The starting design was a 66-residue minibinder whose three helices lay against a cyanobacterial (Cyanophyceae) transcription regulator with a helix-turn-helix (HTH) domain. All structures and binding outcomes described here were predicted by computation, and none was measured in an assay.

Target sequence: MQNIARISGKMTLTINPESYGKLLSKYLPKVITNEAENERALSIAETLSNQSDLTPEEEQLLDLLVTLIEDFETKQYTFENNSTPLSRLHFLMEANNLRQSDLLDIFGSKGIASEVFNGKRQISKNHAVRLGARFNVDPALFLV

Starting binder sequence: RLRVQALREIRKLRKGPGDPRVQAALDIAKDAYELLKKGKDDEEEEEDVETMMSQLSSFLKKLEKQ

The two are predicted to dock like this:
């Protein structure tokens, strides 16, 4: 069977049907309906993405797997988004191995810092700008 | 590569505890994934994504130690 992907004036990558069919038979990609299938798809995608050179067929399969995984993850997002400026601050502190005492220069006093971390005081725009600079992120993460 | 990594991190965070920090990390991971999906024609977005991925990796390492 001949590869008929010579399309003049259009595209570059031509998928060889026989090669792609072998990849499909080997990996058996499918719509993901549970966590085990999602893990399997992710593992295959990781294997492909770690290769130094991908064939056009492998690139196509990787894109397919990413699309299927994205579809599953979107359907799994059933929780209300409950993140808050404070929870984002706690995340960034944990990610950077920081304690409340490491941020006193930003908040100006132990009292103000304590009230922010206890949820009794909202993070101000001024504090958000300083926190954004400290964590190298958009200050909007710390604002309602 | 970063797209696949972001998807792995989203899965780990989604299956993690219902801790508010984990929920915030999940939101950040979804933002990073969407930027990576766009394929980035914006150098500023690329630097932001790299920063987000670094923060996510650090957080996941600490979470796994607990």
């Amino acid at each position: 069977m001949q590869n008929i992907a010579r399309i003049s004036g259009k595209m570059t990558l031509t998928i060889n049907p026989e090669s792609y069919g072998k990849l499909l038979s080997k990996y058996l990609p499918k719509v993901i309906t549970n966590e085990a299938e999602n893990e399997r798809a992710l593992s295959i995608a990781e294997t492909l993405s770690n290769q130094s050179d991908l064939t056009p067929e492998e690139e196509q399969l990787l894109d397919l797997l990413v699309t299927l995984i994205e579809d599953f993850e979107t359907k799994q997002y059933t929780f209300e988004n409950n993140s808050t400026p404070l929870s984002r601050l706690h995340f960034l502190m944990e990610a950077n191995n920081l304690r409340q005492s490491d941020l006193l220069d930003i908040f100006g006093s132990k009292g103000i810092a304590s009230e922010v971390f206890n949820g009794k005081r909202q993070i101000s725009k001024n504090h958000a700008v300083r926190l954004g600079a400290r964590f190298n992120v958009d200050p909007a993460l710390f604002l309602v | 590569r970063l797209r696949v990594q972001a998807l792995r991190e989203i899965r780990k965070l989604r299956k993690g505890p219902g801790d508010p920090r984990v929920q915030a990390a999940l939101d950040i991971a979804k933002d990073a994934y969407e930027l990576l999906k766009k394929g980035k024609d914006d150098e500023e977005e690329e630097e932001d994504v790299e920063t987000m991925m670094s923060q996510l990796s650090s957080f996941l390492k600490k979470l796994e130690k607990q």

Helix 1 presented arginines to the target's acidic E35, E39, E46, D63 and E73. Helix 2 reached from target H90 and E94 at one end to V66 and E70 at the other. Helices 2 and 3 together surrounded target F91 with the binder's A25, I28, L56 and F59. Each new design was made from the best so far, called the template, and compared with it.

## Design 1: R11F + A24H + A25G + F59Y

Binder R11 formed salt bridges with target E35 and E39, A24 rested on target S87 and R88, and A25 and F59 met target F91. The calculation disfavored the four substitutions and gave no reliable pose. Lost charge pairing or a helix loosened by glycine could have been responsible.

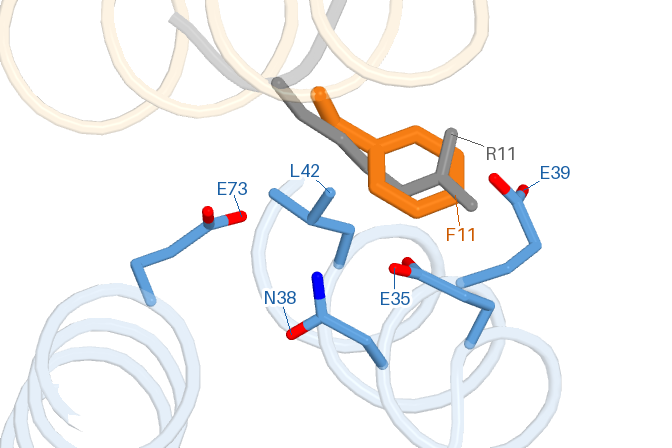
R11F near target E35, E39 and L42, with the old side chain gray, the new one orange and target residues blue. Only one of the repeated predictions is pictured each time, with dashes for its possible hydrogen bonds; the description keeps to bonds found in a majority of the models.

## Design 2: V4L + A24R + D27Y + K62H

In the template, V4 lay against target A45, E46 and S49, and A24 against S87 and R88. Binder D27 hydrogen-bonded to target S83, and K62 paired with target E94. This set was disfavored, and its placement was uncertain. Three side chains grew, so crowding was plausible, though no single substitution could be blamed.

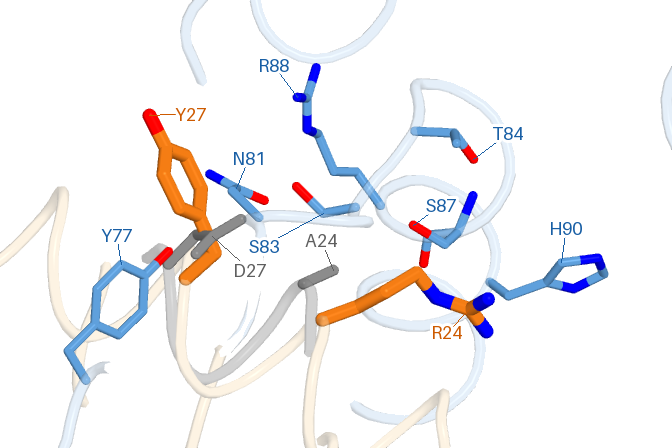
D27Y and A24R, overlaid on the template's pose, near target S83, S87 and R88.

## Design 3: I10Y

Binder I10 only grazed target E73. Tyrosine here was disfavored by the calculation, which could not settle on a pose. The ring may have been too bulky, but so slight an original contact explained little.

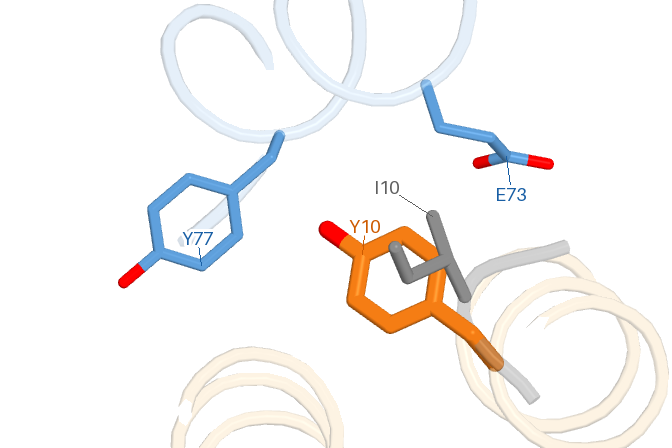
I10Y beside target E73 and Y77.

## Design 4: L7I + A24V + I28F + E34Y

Binder L7 touched target V66 and I69, A24 touched S87 and R88, and I28 touched F91, while binder E34 sat near the like charge of target E70. The combination was disfavored. No dependable pose emerged, and any relief of repulsion may have been outweighed by reshaping three packed side chains.

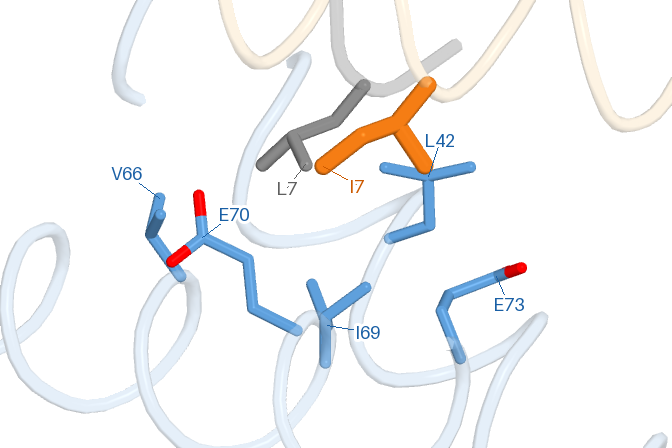
L7I among target L42, V66 and I69.

## Design 5: R3Y

Binder R3 made a salt bridge with target D63. The calculation disfavored its replacement, leaving the binder's position unresolved. Since tyrosine cannot supply a positive charge, the result suggested that this ion pair helped anchor helix 1.

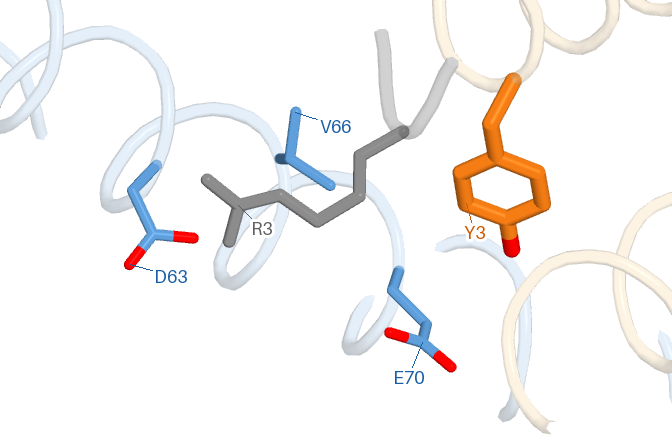
R3Y near target D63, V66 and E70.

## Design 6: R21M

Early in helix 2, R21 leaned on target H90 and formed a salt bridge with E94. Methionine was favored, and this design became the template. M21 lay against target H90, F91 and E94. An uncharged side chain probably suited this partly aromatic surface better than arginine did, even at the cost of an ion pair.

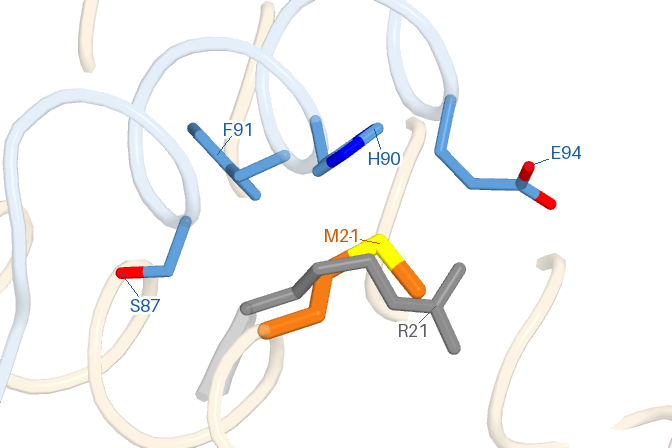
R21M beside target H90, F91 and E94.

## Design 7: G18E + D27Q + T51E + Q55E

Binder G18, in a loop, had no lasting contact. D27, T51 and Q55 hydrogen-bonded to target S83, N136 and N96 respectively, and Q55 also touched target F91, L92 and A95. The calculation strongly disfavored this design and found no trustworthy pose. Added negative charge may have been repelled by the acidic target, though the four effects were not separated.

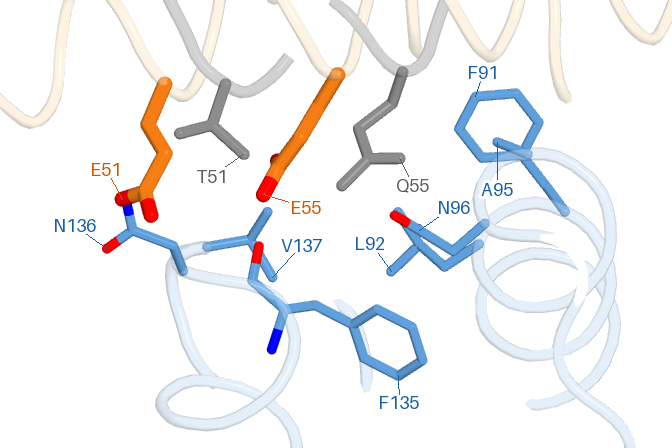
Q55E and T51E, overlaid on the template's pose, near target F91, N96 and N136.

## Design 8: A24P

Binder A24 sat against target S87 and R88. Proline was disfavored. It additionally reached target S83 and F91, and binder D27 gained a salt bridge with target R88, but hydrogen bonds to the target backbone at S83 and A95 disappeared. Proline lacks the amide hydrogen used in helical bonding, so strain in helix 2 may have outweighed the extra contacts.

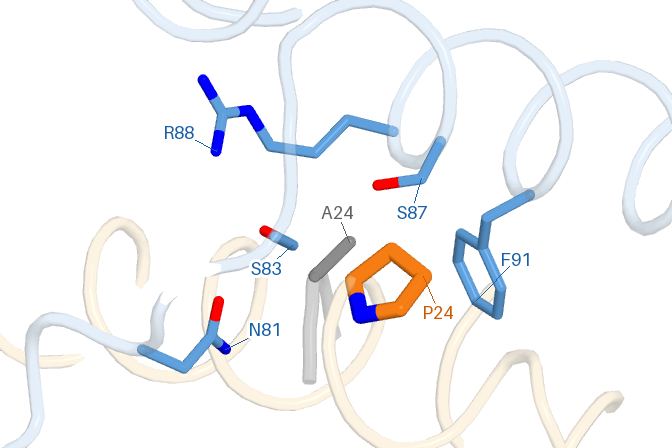
A24P among target S83, S87, R88 and F91.

## Design 9: Q23H + L35R + D48Q + Q55K

Binder Q23 touched target N82, L35 had no regular partner, and D48 skimmed target N136. Q55 contacted target F91, L92, A95 and N96. Favored by the calculation, all four substitutions entered the template.

H23 spread across the target loop at N81, N82 and S83, hydrogen-bonding to the N82 backbone. R35 bonded to the backbone of target N136, Q48 packed against that same residue, and K55 retained target A95 and N96. A closer fit to both loops and a more positive charge may each have contributed.

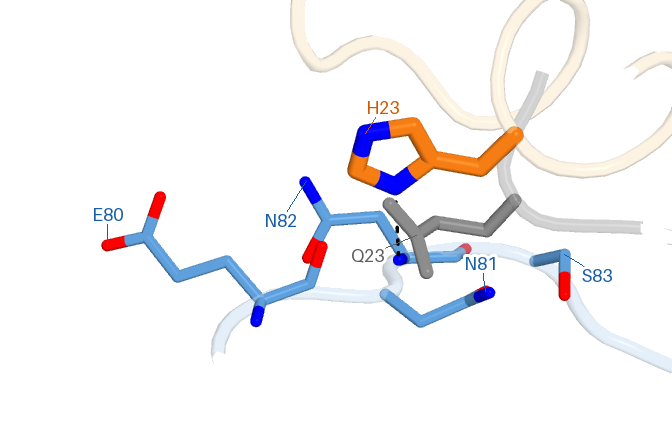
Q23H alongside target E80, N81, N82 and S83.

## Design 10: R8Q + K15E + P20A + R35K

Binder R8 paired with target E39 and E46, and K15 brushed target E35. The P20 backbone bonded to target S87, and R35 to the backbone of target N136. The calculation had no clear preference, so the template stayed.

Q8 hydrogen-bonded to target E46, E15 approached the like charges of target E35 and E39, and A20 made only faint contact. K35 still touched target N136, to which Q48 gained a hydrogen bond. Several salt bridges were lost, so either they mattered little or the new bonds compensated.

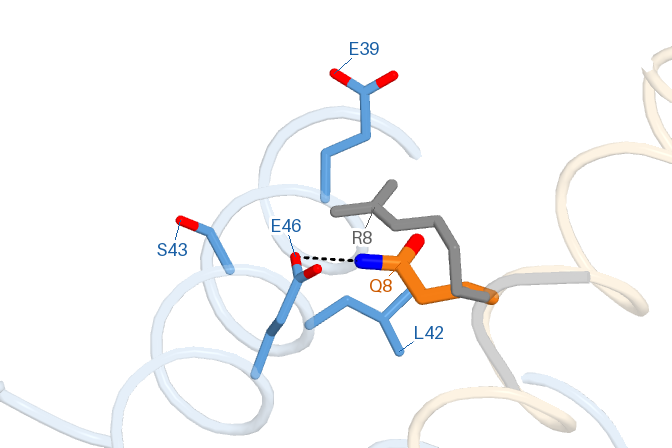
R8Q near target E39, L42 and E46.

## Design 11: Y33F

Binder Y33 covered target V66 and E70 and hydrogen-bonded to the latter. Removing its hydroxyl was neither favored nor disfavored, and tyrosine was kept. F33 preserved the packing, which suggested that the ring mattered more than the hydrogen bond.

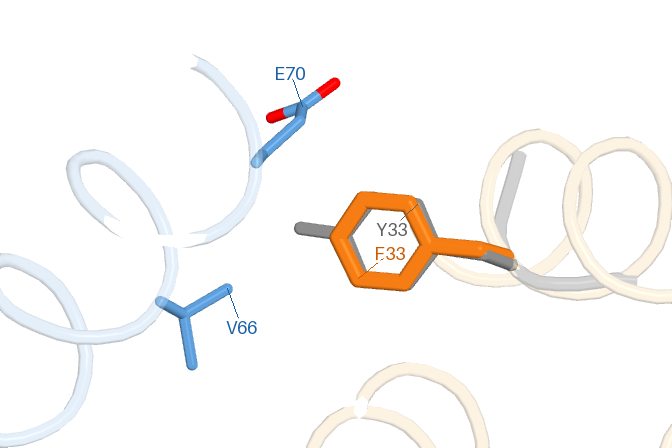
Y33F beside target V66 and E70.

## Design 12: M21A

Binder M21 now rested on target H90 and F91. The calculation was essentially indifferent to alanine, and methionine remained. A21 made no persistent contact, so the earlier gain at this position probably owed more to removing arginine than to methionine's packing.

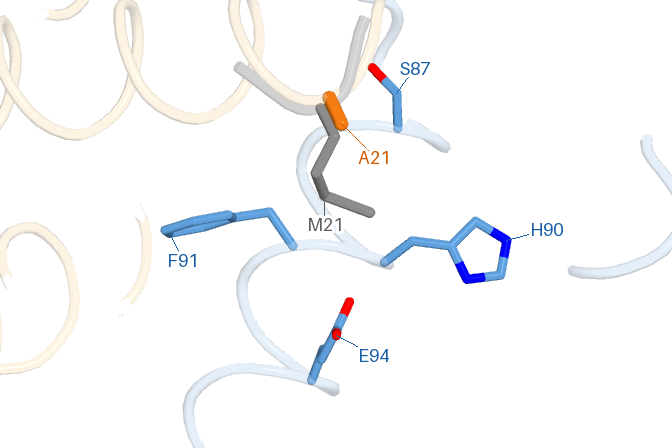
M21A near target H90, F91 and E94.

## Design 13: R1N

At the binder's amino terminus, R1 had only glancing contact with target S49. The calculation strongly favored asparagine, which was carried forward. N1 merely brushed target S49 and L62. Farther away, binder H23 and L26 gained packing against target F79, while V4 and K30 lost target S49 and Y77 respectively. The binder may have settled differently, but the local contacts did not explain so large a gain.

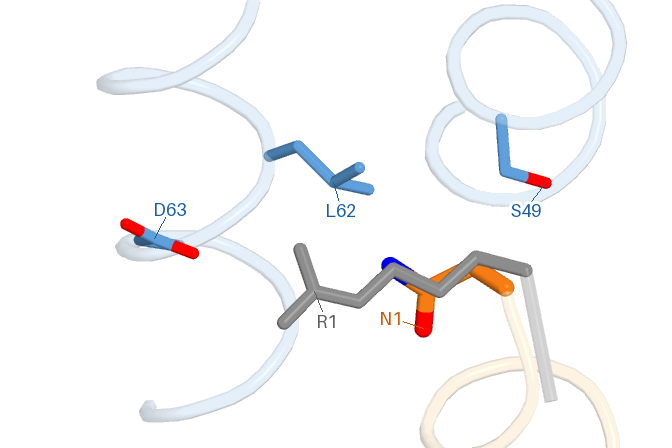
R1N near target S49, L62 and D63.

## Design 14: L26Q

Binder L26 lay against target F79. Glutamine in its place was disfavored. Q26 hydrogen-bonded to target N81 instead, while binder R14 lost F79 and P20 lost its backbone bond to target S87. A polar contact was apparently a poor exchange for nonpolar cover of the aromatic ring.

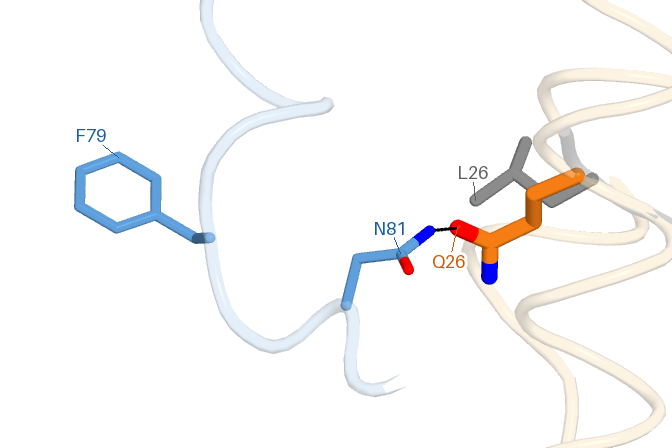
L26Q beside target F79 and N81.

## Design 15: H23T

Binder H23 spanned target F79, N81, N82 and S83 and bonded to the N82 backbone. The calculation disfavored threonine. T23 reached only N82 and S83, binder R14 and L26 both left F79, and the bond from P20 to target S87 vanished. The short, branched side chain seemed unable to support the whole loop.

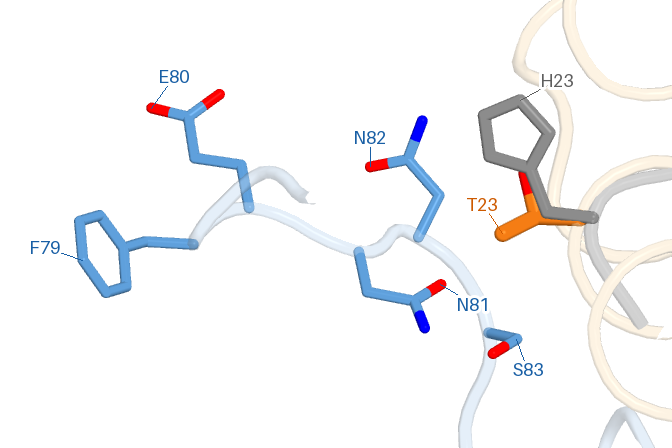
H23T alongside target F79, N81, N82 and S83.

## Design 16: H23Q

This substitution restored the starting glutamine where H23 met target F79, N81, N82 and S83. The reversal was disfavored. Q23 bonded to the backbones of both N82 and S83, yet missed F79, and binder R14, L26 and P20 lost the same contacts as with threonine. Histidine therefore contributed in its own right in this template, probably because its flat ring supplied packing that hydrogen bonds could not replace.

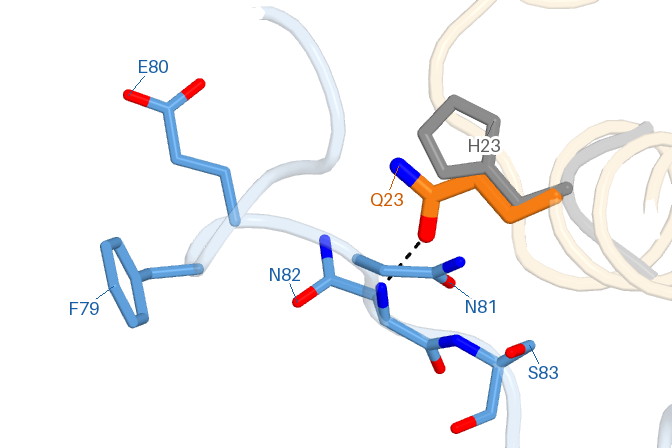
H23Q near target F79, N81, N82 and S83.

## The final design

Design 13 was the best overall, strongly favored over the start by the calculation. It carried R1N + R21M + Q23H + L35R + D48Q + Q55K, and its interface was predicted with confidence.

Final binder sequence: NLRVQALREIRKLRKGPGDPMVHAALDIAKDAYERLKKGKDDEEEEEQVETMMSKLSSFLKKLEKQ

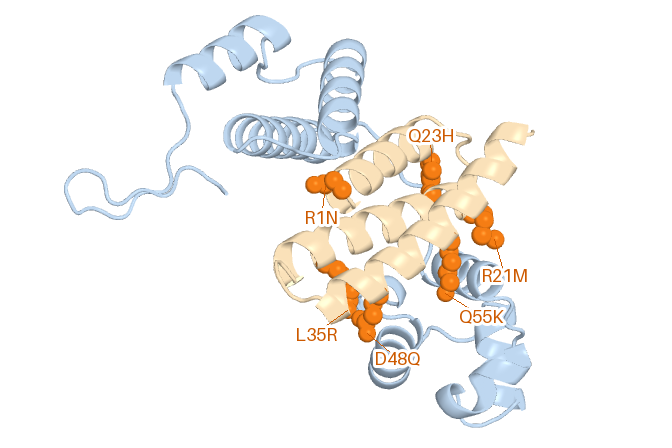
The final complex, with the target pale blue, the binder pale orange and side chains that differ from the start as orange spheres.

The predictions favored a binder that met the target's acidic helices with arginines at 3, 8, 11 and 14, although only R3 was tested alone and R8 was replaceable in one combination. Nonpolar residues at 25, 28, 56 and 59 enclosed target F91. Single substitutions supported histidine at 23 and leucine at 26 against the target's F79 loop, asparagine over arginine at 1, and methionine or alanine at 21. Either tyrosine or phenylalanine served at 33. Binder R35, Q48 and K55, facing target N136 and N96, were favored as a group with H23.

The predictions argued against tyrosine at 3 or 10, proline at 24, and trading packing on target F79 for hydrogen bonds. On the weaker evidence of combined substitutions, they also favored keeping position 24 small and avoiding added acidic side chains at 18, 51 and 55.